The starting design is a nanobody modelled against a colicin D C-terminal domain-containing protein from Micromonospora endolithica. All structures and binding outcomes here are computed, and none has been measured.

Target sequence: MSEYGLRCHAPQGVAGFDAFEAALHAFVAAPGTLRVTGTYTRMPDEPVILNHNRTTRQVVIQKTATGEFVSGWTMSEAQLGYVVRDRRLGGGS

Starting design: QVQLQESGGGLVQAGGSLRLSCAASGRLTRNNIMGWYRQAPGKERELVATILSDGRANYADSVRGRFTIARDNAKNTVYLQMNSLNPEDTAVYYCNALDFGTQDEGIYAYWGQGTQVTVSS

Predicted structure:
């Protein structure tokens, strides 16, 4: 169980699941990771937490209500800008 | 496929120092978080330290001030300098890499096989 409420459902394999969950916990706990409540355009009616690092532009998205992992990747400069200014991710950055 | 290989573990007297290394082979992106975890017998694996690609580090409270994490991005290698070791630091130490994709590829986690650190009194 994640200290930050993050829940993960790995797609396949026990070994892949274990490593994936541990890495997400490490990222969310990292000192450079900021947490903001916002929106993700693929889920416009559900608030998400945008766990992000402004220097590297990495993001991990989780549902605010359940903590469930949604997605993550390295953002473009434009996407980071929308997150920082508007707490919004996606939509043609 | 990425593989992580730890080295530098061993037996050390209390108050002593060790330096662990972890080298990544394969294709990590430059946007990754590397870190160290440890697992003592009968306990769950716990975070020790993480380091971002830009060098920003985080430490567990139990090691803050005694351990230092550092990375060499050119070699995809992370180090853990462990000073003022005590018997409670005895554990298998695991290297971890969290690797982020750039085209909605997702996030991949990799673990090493571990290296034993034993601190005797």
């Amino acid at each position: 169980m994640s200290e930050y409420g993050l829940r993960c459902h790995a797609p396949q394999g026990v070994a892949g699941f274990d490593a994936f969950e541990a890495a997400l916990h490490a990222f969310v706990a990292a000192p450079g990771t900021l947490r903001v409540t916002g929106t993700y355009t693929r889920m416009p009616d559900e608030p998400v937490i945008l766990n992000h690092n402004r220097t590297t532009r990495q993001v991990v998205i989780q549902k605010t209500a359940t903590g469930e992992f949604v997605s993550g990747w390295t953002m473009s400069e434009a996407q980071l800008g929308y997150v920082v200014r508007d707490r919004r991710l996606g939509g043609g950055s | 496929q990425v593989q992580l290989q730890e080295s530098g573990g061993g037996l050390v007297q209390a108050g002593g120092s060790l330096r662990l290394s972890c080298a990544a082979s394969g294709r990590l992106t430059r946007n990754n978080i590397m870190g160290w975890y440890r697992q003592a017998p009968g306990k769950e694996r716990e975070l020790v330290a993480t380091i971002l690609s830009d060098g920003r580090a985080n430490y567990a409270d139990s090691v803050r001030g005694r351990f230092t994490i550092a990375r060499d991005n050119a070699k995809n290698t992370v180090y853990l300098q462990m000073n003022s070791l005590n018997p409670e630091d005895t554990a298998v130490y695991y290297c971890n890499a969290l690797d982020f994709g750039t085209q909605d590829e997702g996030i991949y986690a990799y673990w090493g096989q571990g290296t034993q650190v034993t601190v005797s009194s």

Residues are numbered sequentially along each chain, not by an antibody scheme. The binder lies across a target helix and the strands beside it. Its framework residues Tyr37 and Trp111 meet the helix at Ala22 and Ala19, while Leu98, Ile107 and Ala109 of its CDR3 loop cover target Ala23 and Phe20. Also in CDR3, Phe100 nestles among target Phe27, Gln58, Val60 and Trp73, and Gly101 pairs backbones with target Thr74. In CDR1, Asn31 hydrogen-bonds to target Thr56 and Thr74, and Ile33 touches target Phe27. In CDR2, Arg56 and Asn58 rest on target Pro31.

## Variant 1: N58D

Problem: Is the N58D variant, changed in CDR2, predicted to be a stronger or weaker binder than the starting design?

Solution: Much stronger. Asn58 rests on target Pro31, whereas aspartate has no steady partner. Binder Ile33 leaves target Phe27, and binder Arg30 comes near target Arg57. These contacts do not explain the gain. The variant becomes the parent, the best design so far, on which further changes are made.

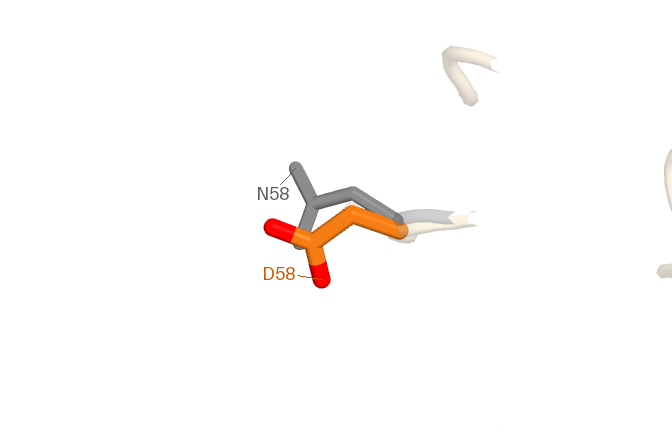
N58D, with the old binder laid onto the new pose, the old side chain gray and the new orange; target residues, blue in close-ups, are too distant to appear here. These views use one predicted model apiece and draw its polar contacts as dashes; some don't hold up in repeat predictions, and the text doesn't count them.

## Variant 2: I107T

Problem: What does I107T, in CDR3, do to predicted affinity?

Solution: It lowers it sharply. Ile107 lies against target Phe69 and Gly72, and with threonine the binder cannot be placed reliably. A smaller, more polar side chain probably covers this hydrophobic patch poorly. Isoleucine stays.

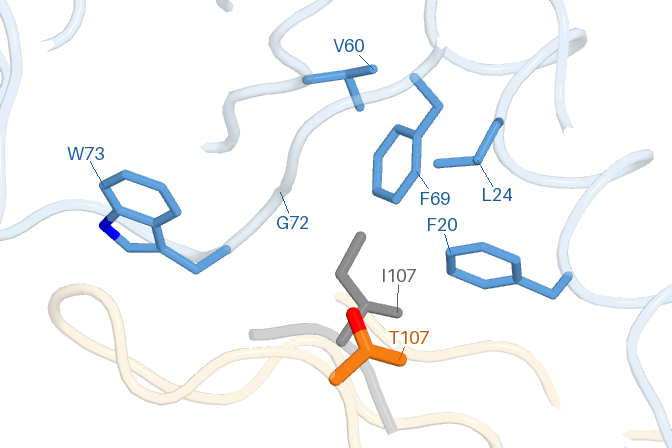
I107T with target Phe20, Leu24, Val60, Phe69, Gly72 and Trp73.

## Variant 3: G101D

Problem: Plainly, is G101D, in CDR3, expected to help or harm binding?

Solution: To harm it, badly. Gly101 forms a backbone hydrogen bond with the backbone of target Thr74, while the variant has no dependable pose. Such a close approach may leave no room for a side chain, or may need glycine's flexibility. The change is dropped.

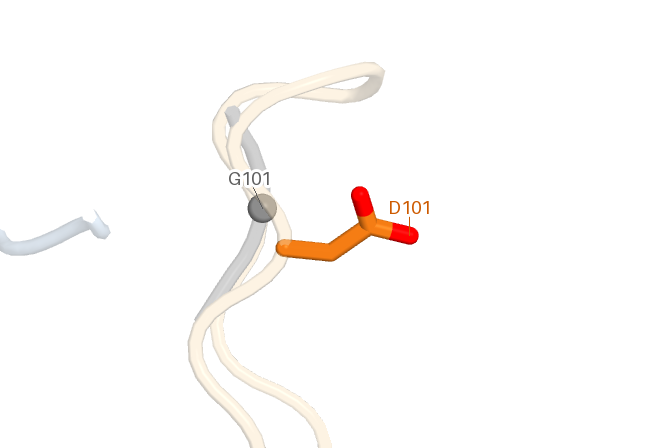
G101D, with no target residue near enough to show.

## Variant 4: G106R

Problem: Can G106R, in CDR3, be regarded as beneficial for modelled binding?

Solution: No, it is highly detrimental. Gly106 skims target Ser71, Gly72 and Trp73, whereas arginine only grazes target Pro11. The binder shifts, gaining contact with target Phe27 and Pro31 but losing its Tyr37 hydrogen bond to target Ala19. Arginine may be too long to fit beside the strand, and the parent stands.

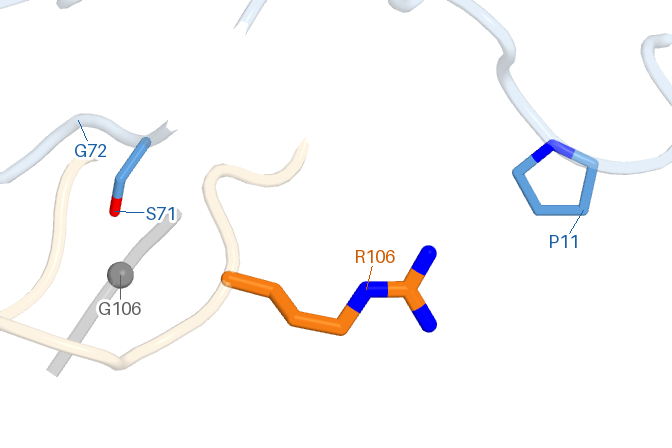
G106R with target Pro11, Ser71 and Gly72.

## Variant 5: D104P

Problem: Is D104P, in CDR3, a predicted upgrade?

Solution: No, more of a sidegrade. Proline keeps aspartate's contact with target Trp73 and adds target Arg42, and binder Phe100 and Glu105 gain backbone hydrogen bonds. The charge at this position seems dispensable, and extra contacts need not mean a better design. The change is not kept.

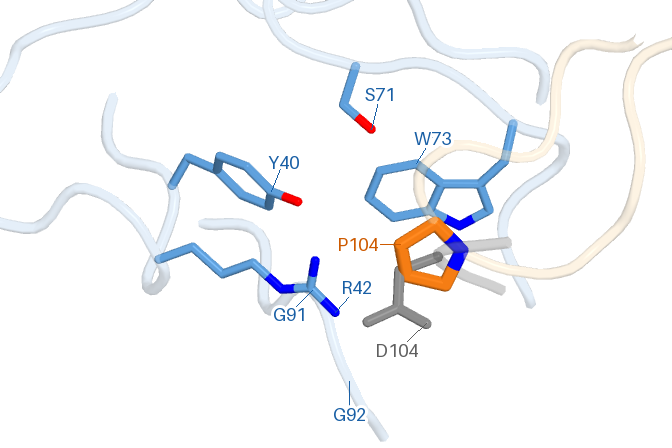
D104P with target Tyr40, Arg42, Ser71 and Trp73.

## Variant 6: N32L

Problem: Would N32L, in CDR1, be a step backward?

Solution: Yes, predicted binding worsens greatly. Asn32 only brushes target Gln58, yet the leucine variant finds no convincing placement. So light a contact hardly explains the loss; asparagine may instead help shape the loop. It remains in the parent.

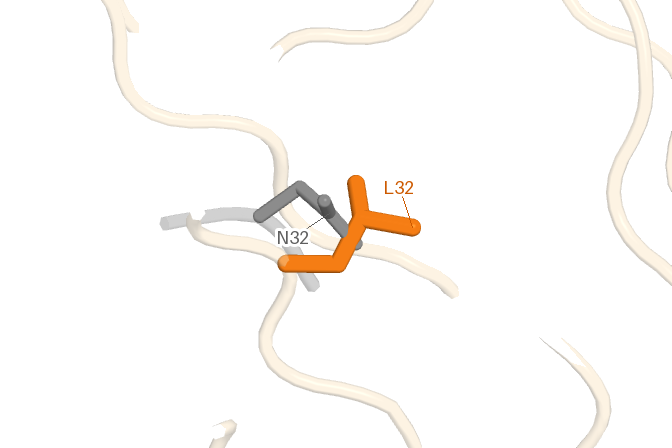
N32L, with no target residue within drawing range.

## Variant 7: T50K

Problem: Does T50K, in CDR2, give a stronger or weaker predicted binder than the parent?

Solution: A much weaker one. Thr50 scarcely reaches target Ala26, while lysine presses against it, and binder Tyr37 loses its hydrogen bond to the backbone of target Ala19. Holding a long, charged side chain against a nonpolar helix face is probably costly. Threonine stays.

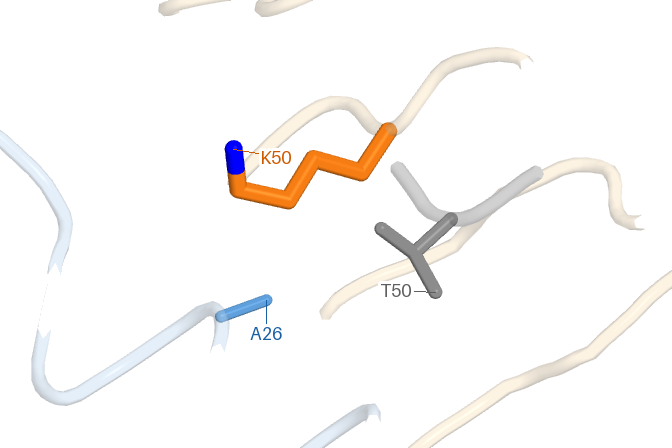
T50K beside target Ala26.

## Variant 8: R30D

Problem: What does R30D, in CDR1, do to computed affinity?

Solution: It lowers it. Binder Arg30 sits near target Arg57, a like charge, so reversing the charge might seem attractive. But aspartate forms no lasting contact, and so no salt bridge. Farther off, binder Gln103 replaces Asp104 against target Trp73, and binder Ile107 leaves target Phe69, which may contribute to the loss. The parent is unchanged.

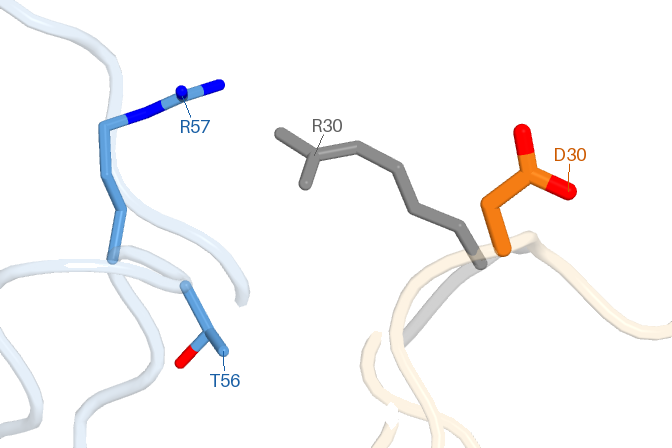
R30D with target Thr56 and Arg57.

## Variant 9: S53V

Problem: Put simply, does S53V, in CDR2, help or harm predicted binding?

Solution: It harms it severely. Ser53 lightly touches target Gln58, and valine has no steady partner. The pose moves, taking binder Ile33 from target Ala23 to Phe27 and Gln58. A branched, nonpolar residue may disturb this turn, although the contacts give no clear cause. Serine is retained.

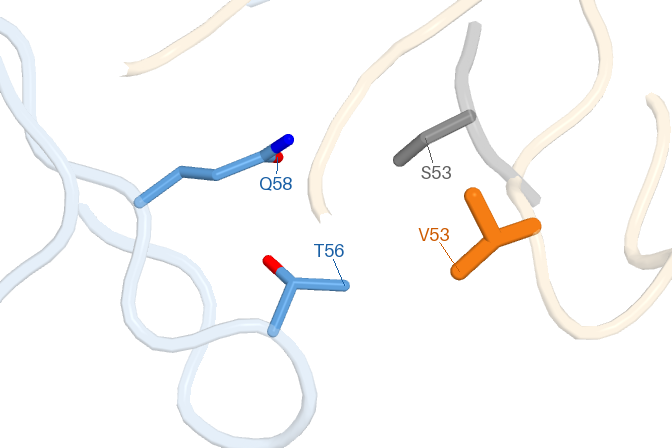
S53V with target Thr56 and Gln58.

## Variant 10: L52W

Problem: Is L52W, in CDR2, expected to benefit engagement of the target?

Solution: No, it is strongly detrimental. Leu52 sits on target Ala26 and Phe27. Tryptophan keeps Phe27 but trades Ala26 for target Asn53 and Thr56, and the hydrogen bond from binder Tyr37 slides from target Ala19 to Ala22. The large ring plausibly levers the binder into a poorer fit. Leucine stays.

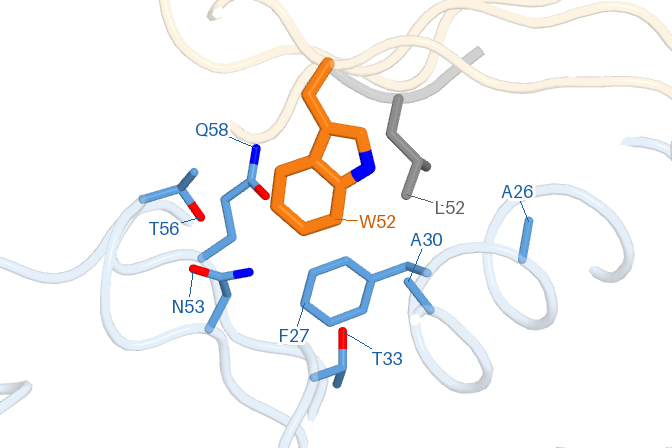
L52W with target Ala26, Phe27, Asn53 and Thr56.

## Variant 11: R30S

Problem: Does R30S, in CDR1, count as an upgrade?

Solution: No, predicted binding is about level. Serine removes the like-charge pairing with target Arg57 and makes no stable contact, while binder Leu47 picks up target Ala22. Together with R30D, this suggests that the repulsion costs little. The parent keeps arginine.

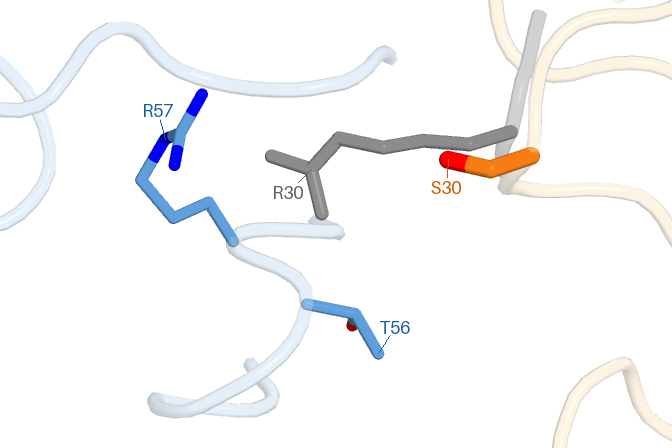
R30S with target Thr56 and Arg57.

## Variant 12: L98N

Problem: Would L98N, in CDR3, set the binder back?

Solution: Yes, modelled binding falls steeply. Leu98 covers Phe20, Ala23 and Leu24 on the target helix, and with asparagine no trustworthy pose emerges. The residues are similar in size, so the likely problem is a polar amide on a greasy surface. The change is discarded.

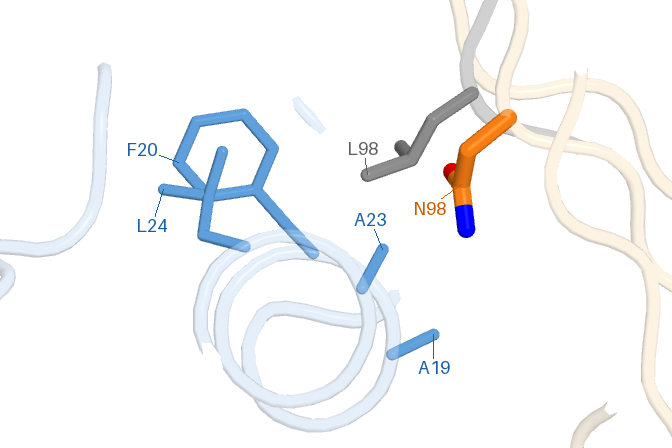
L98N with target Ala19, Phe20, Ala23 and Leu24.

## Variant 13: A57P

Problem: Which better describes the prediction for A57P, in CDR2: stronger than the parent, or weaker?

Solution: Stronger. Neither alanine nor proline holds a contact with the target. In CDR3, however, Phe100 gains a backbone hydrogen bond to target Thr74, and Gln103 takes over from Asp104 on target Trp73 while bonding to target Gln79. The same shifts accompany R30D, so they cannot be the whole explanation; proline may also stiffen CDR2. This variant becomes the parent.

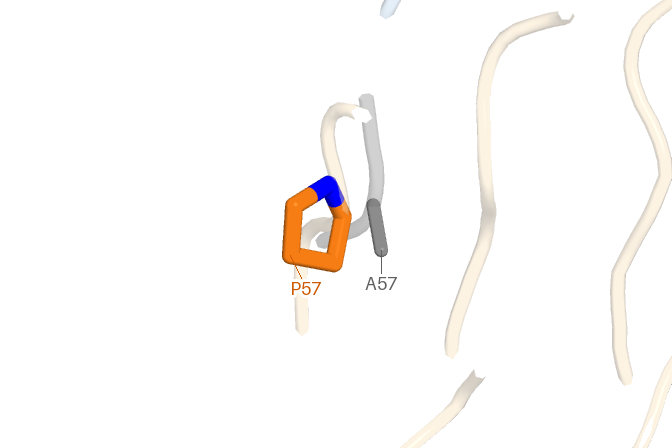
A57P, with no target residue close enough to appear.

## Variant 14: I33T

Problem: How does I33T, in CDR1, affect expected affinity?

Solution: It reduces it. Ile33 leans on target Ala23, whereas threonine hydrogen-bonds to target Gln58. The binder moves, bringing its Asn31, Asp58 and Phe100 to target Gln58, Pro31 and Phe27, respectively. Meanwhile its Tyr37 leaves target Ala19 and its Leu52 leaves target Ala26. With threonine, the exchange apparently does not pay, and the parent stands.

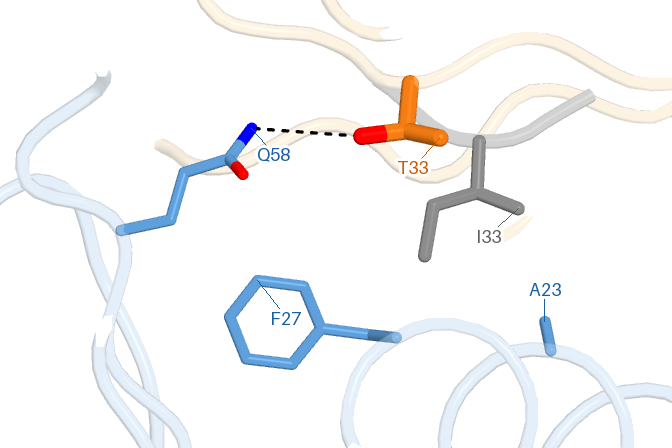
I33T with target Ala23, Phe27 and Gln58.

## Variant 15: I33N

Problem: In plain terms, does I33N, at the same position, help or harm modelled binding?

Solution: It helps. Asparagine also gives up target Ala23 for a hydrogen bond to target Gln58, and the pose shifts with the same main gains and losses as for threonine. The contacts therefore do not explain the opposite outcomes. Perhaps the longer amide reaches its partner with better geometry. I33N joins N58D and A57P in the parent.

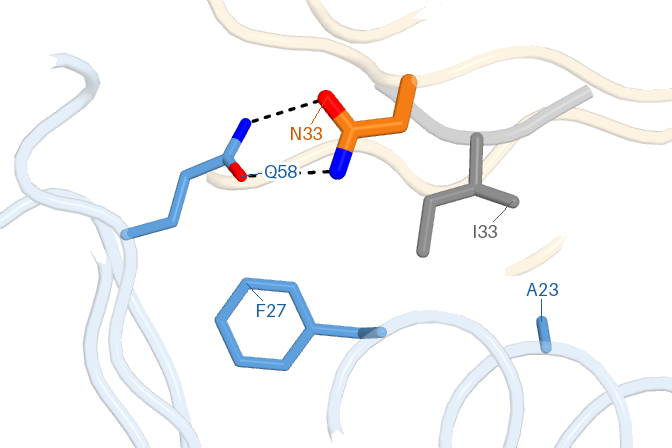
I33N with target Ala23, Phe27 and Gln58.

## Variant 16: N33A

Problem: Can N33A, in CDR1, be considered beneficial?

Solution: No, it is predicted to be very detrimental. Alanine cannot make asparagine's hydrogen bond to target Gln58 and merely grazes that residue. Other contacts hold, which supports the idea that the amide itself matters. Asparagine stays.

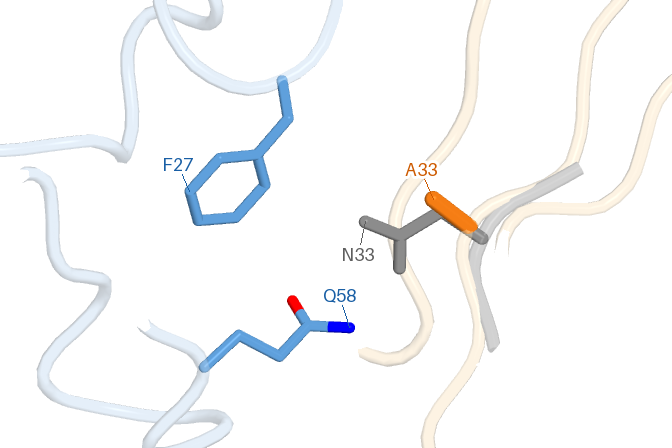
N33A with target Phe27 and Gln58.

## Variant 17: L98W

Problem: Is L98W, in CDR3, an upgrade in predicted binding?

Solution: No, a downgrade. In this parent Leu98 contacts target Ala23 and Leu24. Tryptophan keeps Ala23 but swaps Leu24 for Ala26, and binder Ile107 loses target Phe69. Taken with L98N, this suggests that the site needs leucine's shape as well as its nonpolar character. The change is left out.

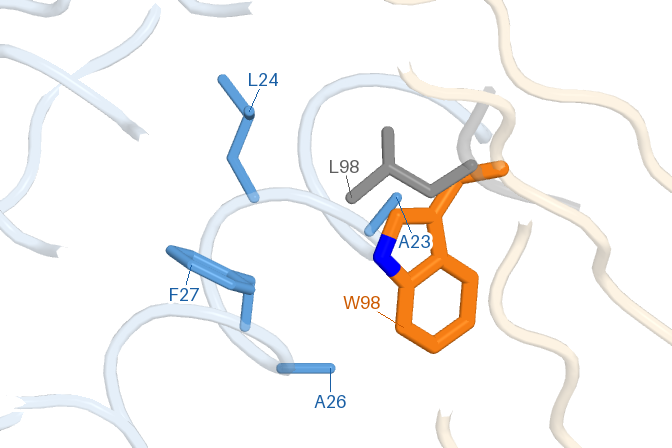
L98W with target Ala23, Leu24, Ala26 and Phe27.

## Variant 18: N33Y

Problem: Would N33Y, in CDR1, be a step backward?

Solution: Yes, computed binding is far worse. Tyrosine lies against target Phe27 instead of bonding to target Gln58, and binder Asp58 parts from target Pro31. Aromatic packing seems a poor substitute for a well-placed amide here. The parent keeps asparagine.

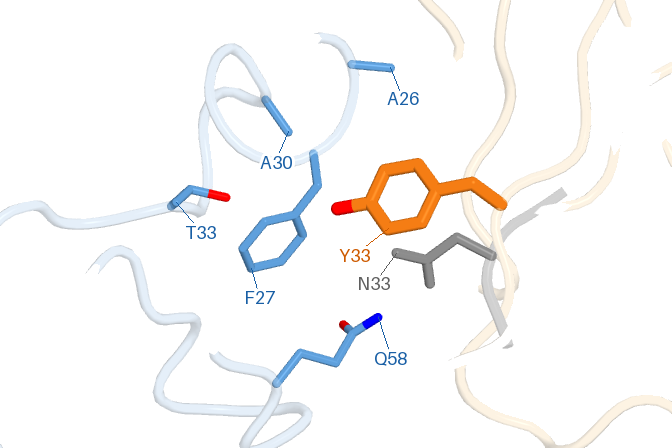
N33Y with target Ala26, Phe27, Ala30, Thr33 and Gln58.

## Variant 19: G106T

Problem: Is the G106T variant, changed in CDR3, a stronger or weaker binder than the parent?

Solution: Neither; it is predicted to bind equivalently. Glycine just brushes target Gly72 and Trp73, while threonine forms a backbone-to-backbone hydrogen bond with Gly72. Binder Asp104 engages target Trp73 as binder Gln103 releases it and target Gln79, so gains and losses may cancel. The position seems to accept a small side chain more readily than arginine. The change is not kept.

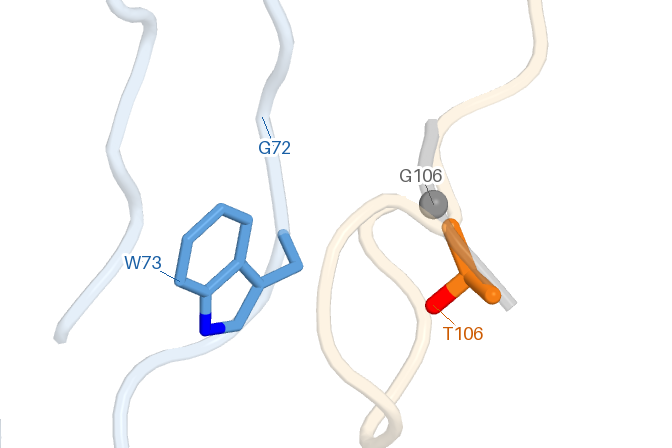
G106T with target Gly72 and Trp73.

## What this target wants

The best design carries N58D, A57P and I33N. It is predicted to bind far better than the starting design, and its interface is modelled with confidence.

Final design: QVQLQESGGGLVQAGGSLRLSCAASGRLTRNNNMGWYRQAPGKERELVATILSDGRPDYADSVRGRFTIARDNAKNTVYLQMNSLNPEDTAVYYCNALDFGTQDEGIYAYWGQGTQVTVSS

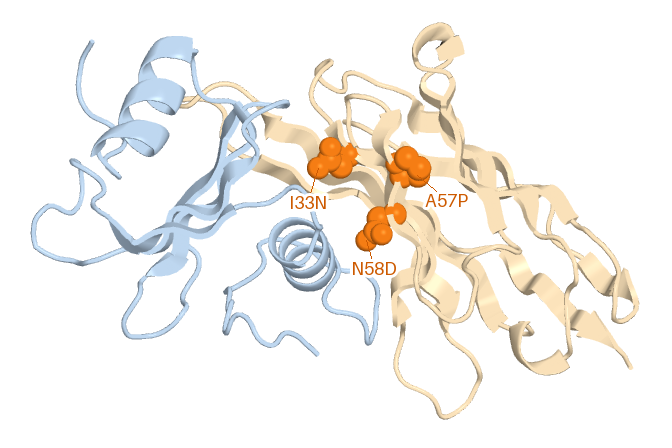
The final complex, with the target pale blue, the binder pale orange and the side chains changed by I33N, A57P and N58D as orange spheres.

The predictions favor nonpolar cover for the target helix and its neighboring strands: binder Leu98 on target Ala23 and Leu24, and binder Ile107 on target Phe20, Phe69 and Gly72. Polar replacements fare very badly at both, and tryptophan is a poorer choice at 98. The binder's aromatic Phe100, Tyr37 and Trp111 extend this surface, although no variant tests them.

Beside that core, the predictions favor precise hydrogen bonding, with binder Gly101 against the backbone of target Thr74 and binder Asn33 joining Asn31 at target Gln58. At 33, asparagine outperforms isoleucine, threonine, alanine and tyrosine. In CDR2 they favor Pro57 and Asp58, for reasons the contacts leave open.

They argue against long or bulky replacements at binder positions 50, 52 and 106, hydrophobic ones at 32 and 53, and aspartate at 30 or 101. Serine at 30, proline at 104 and threonine at 106 are tolerated, with no predicted gain.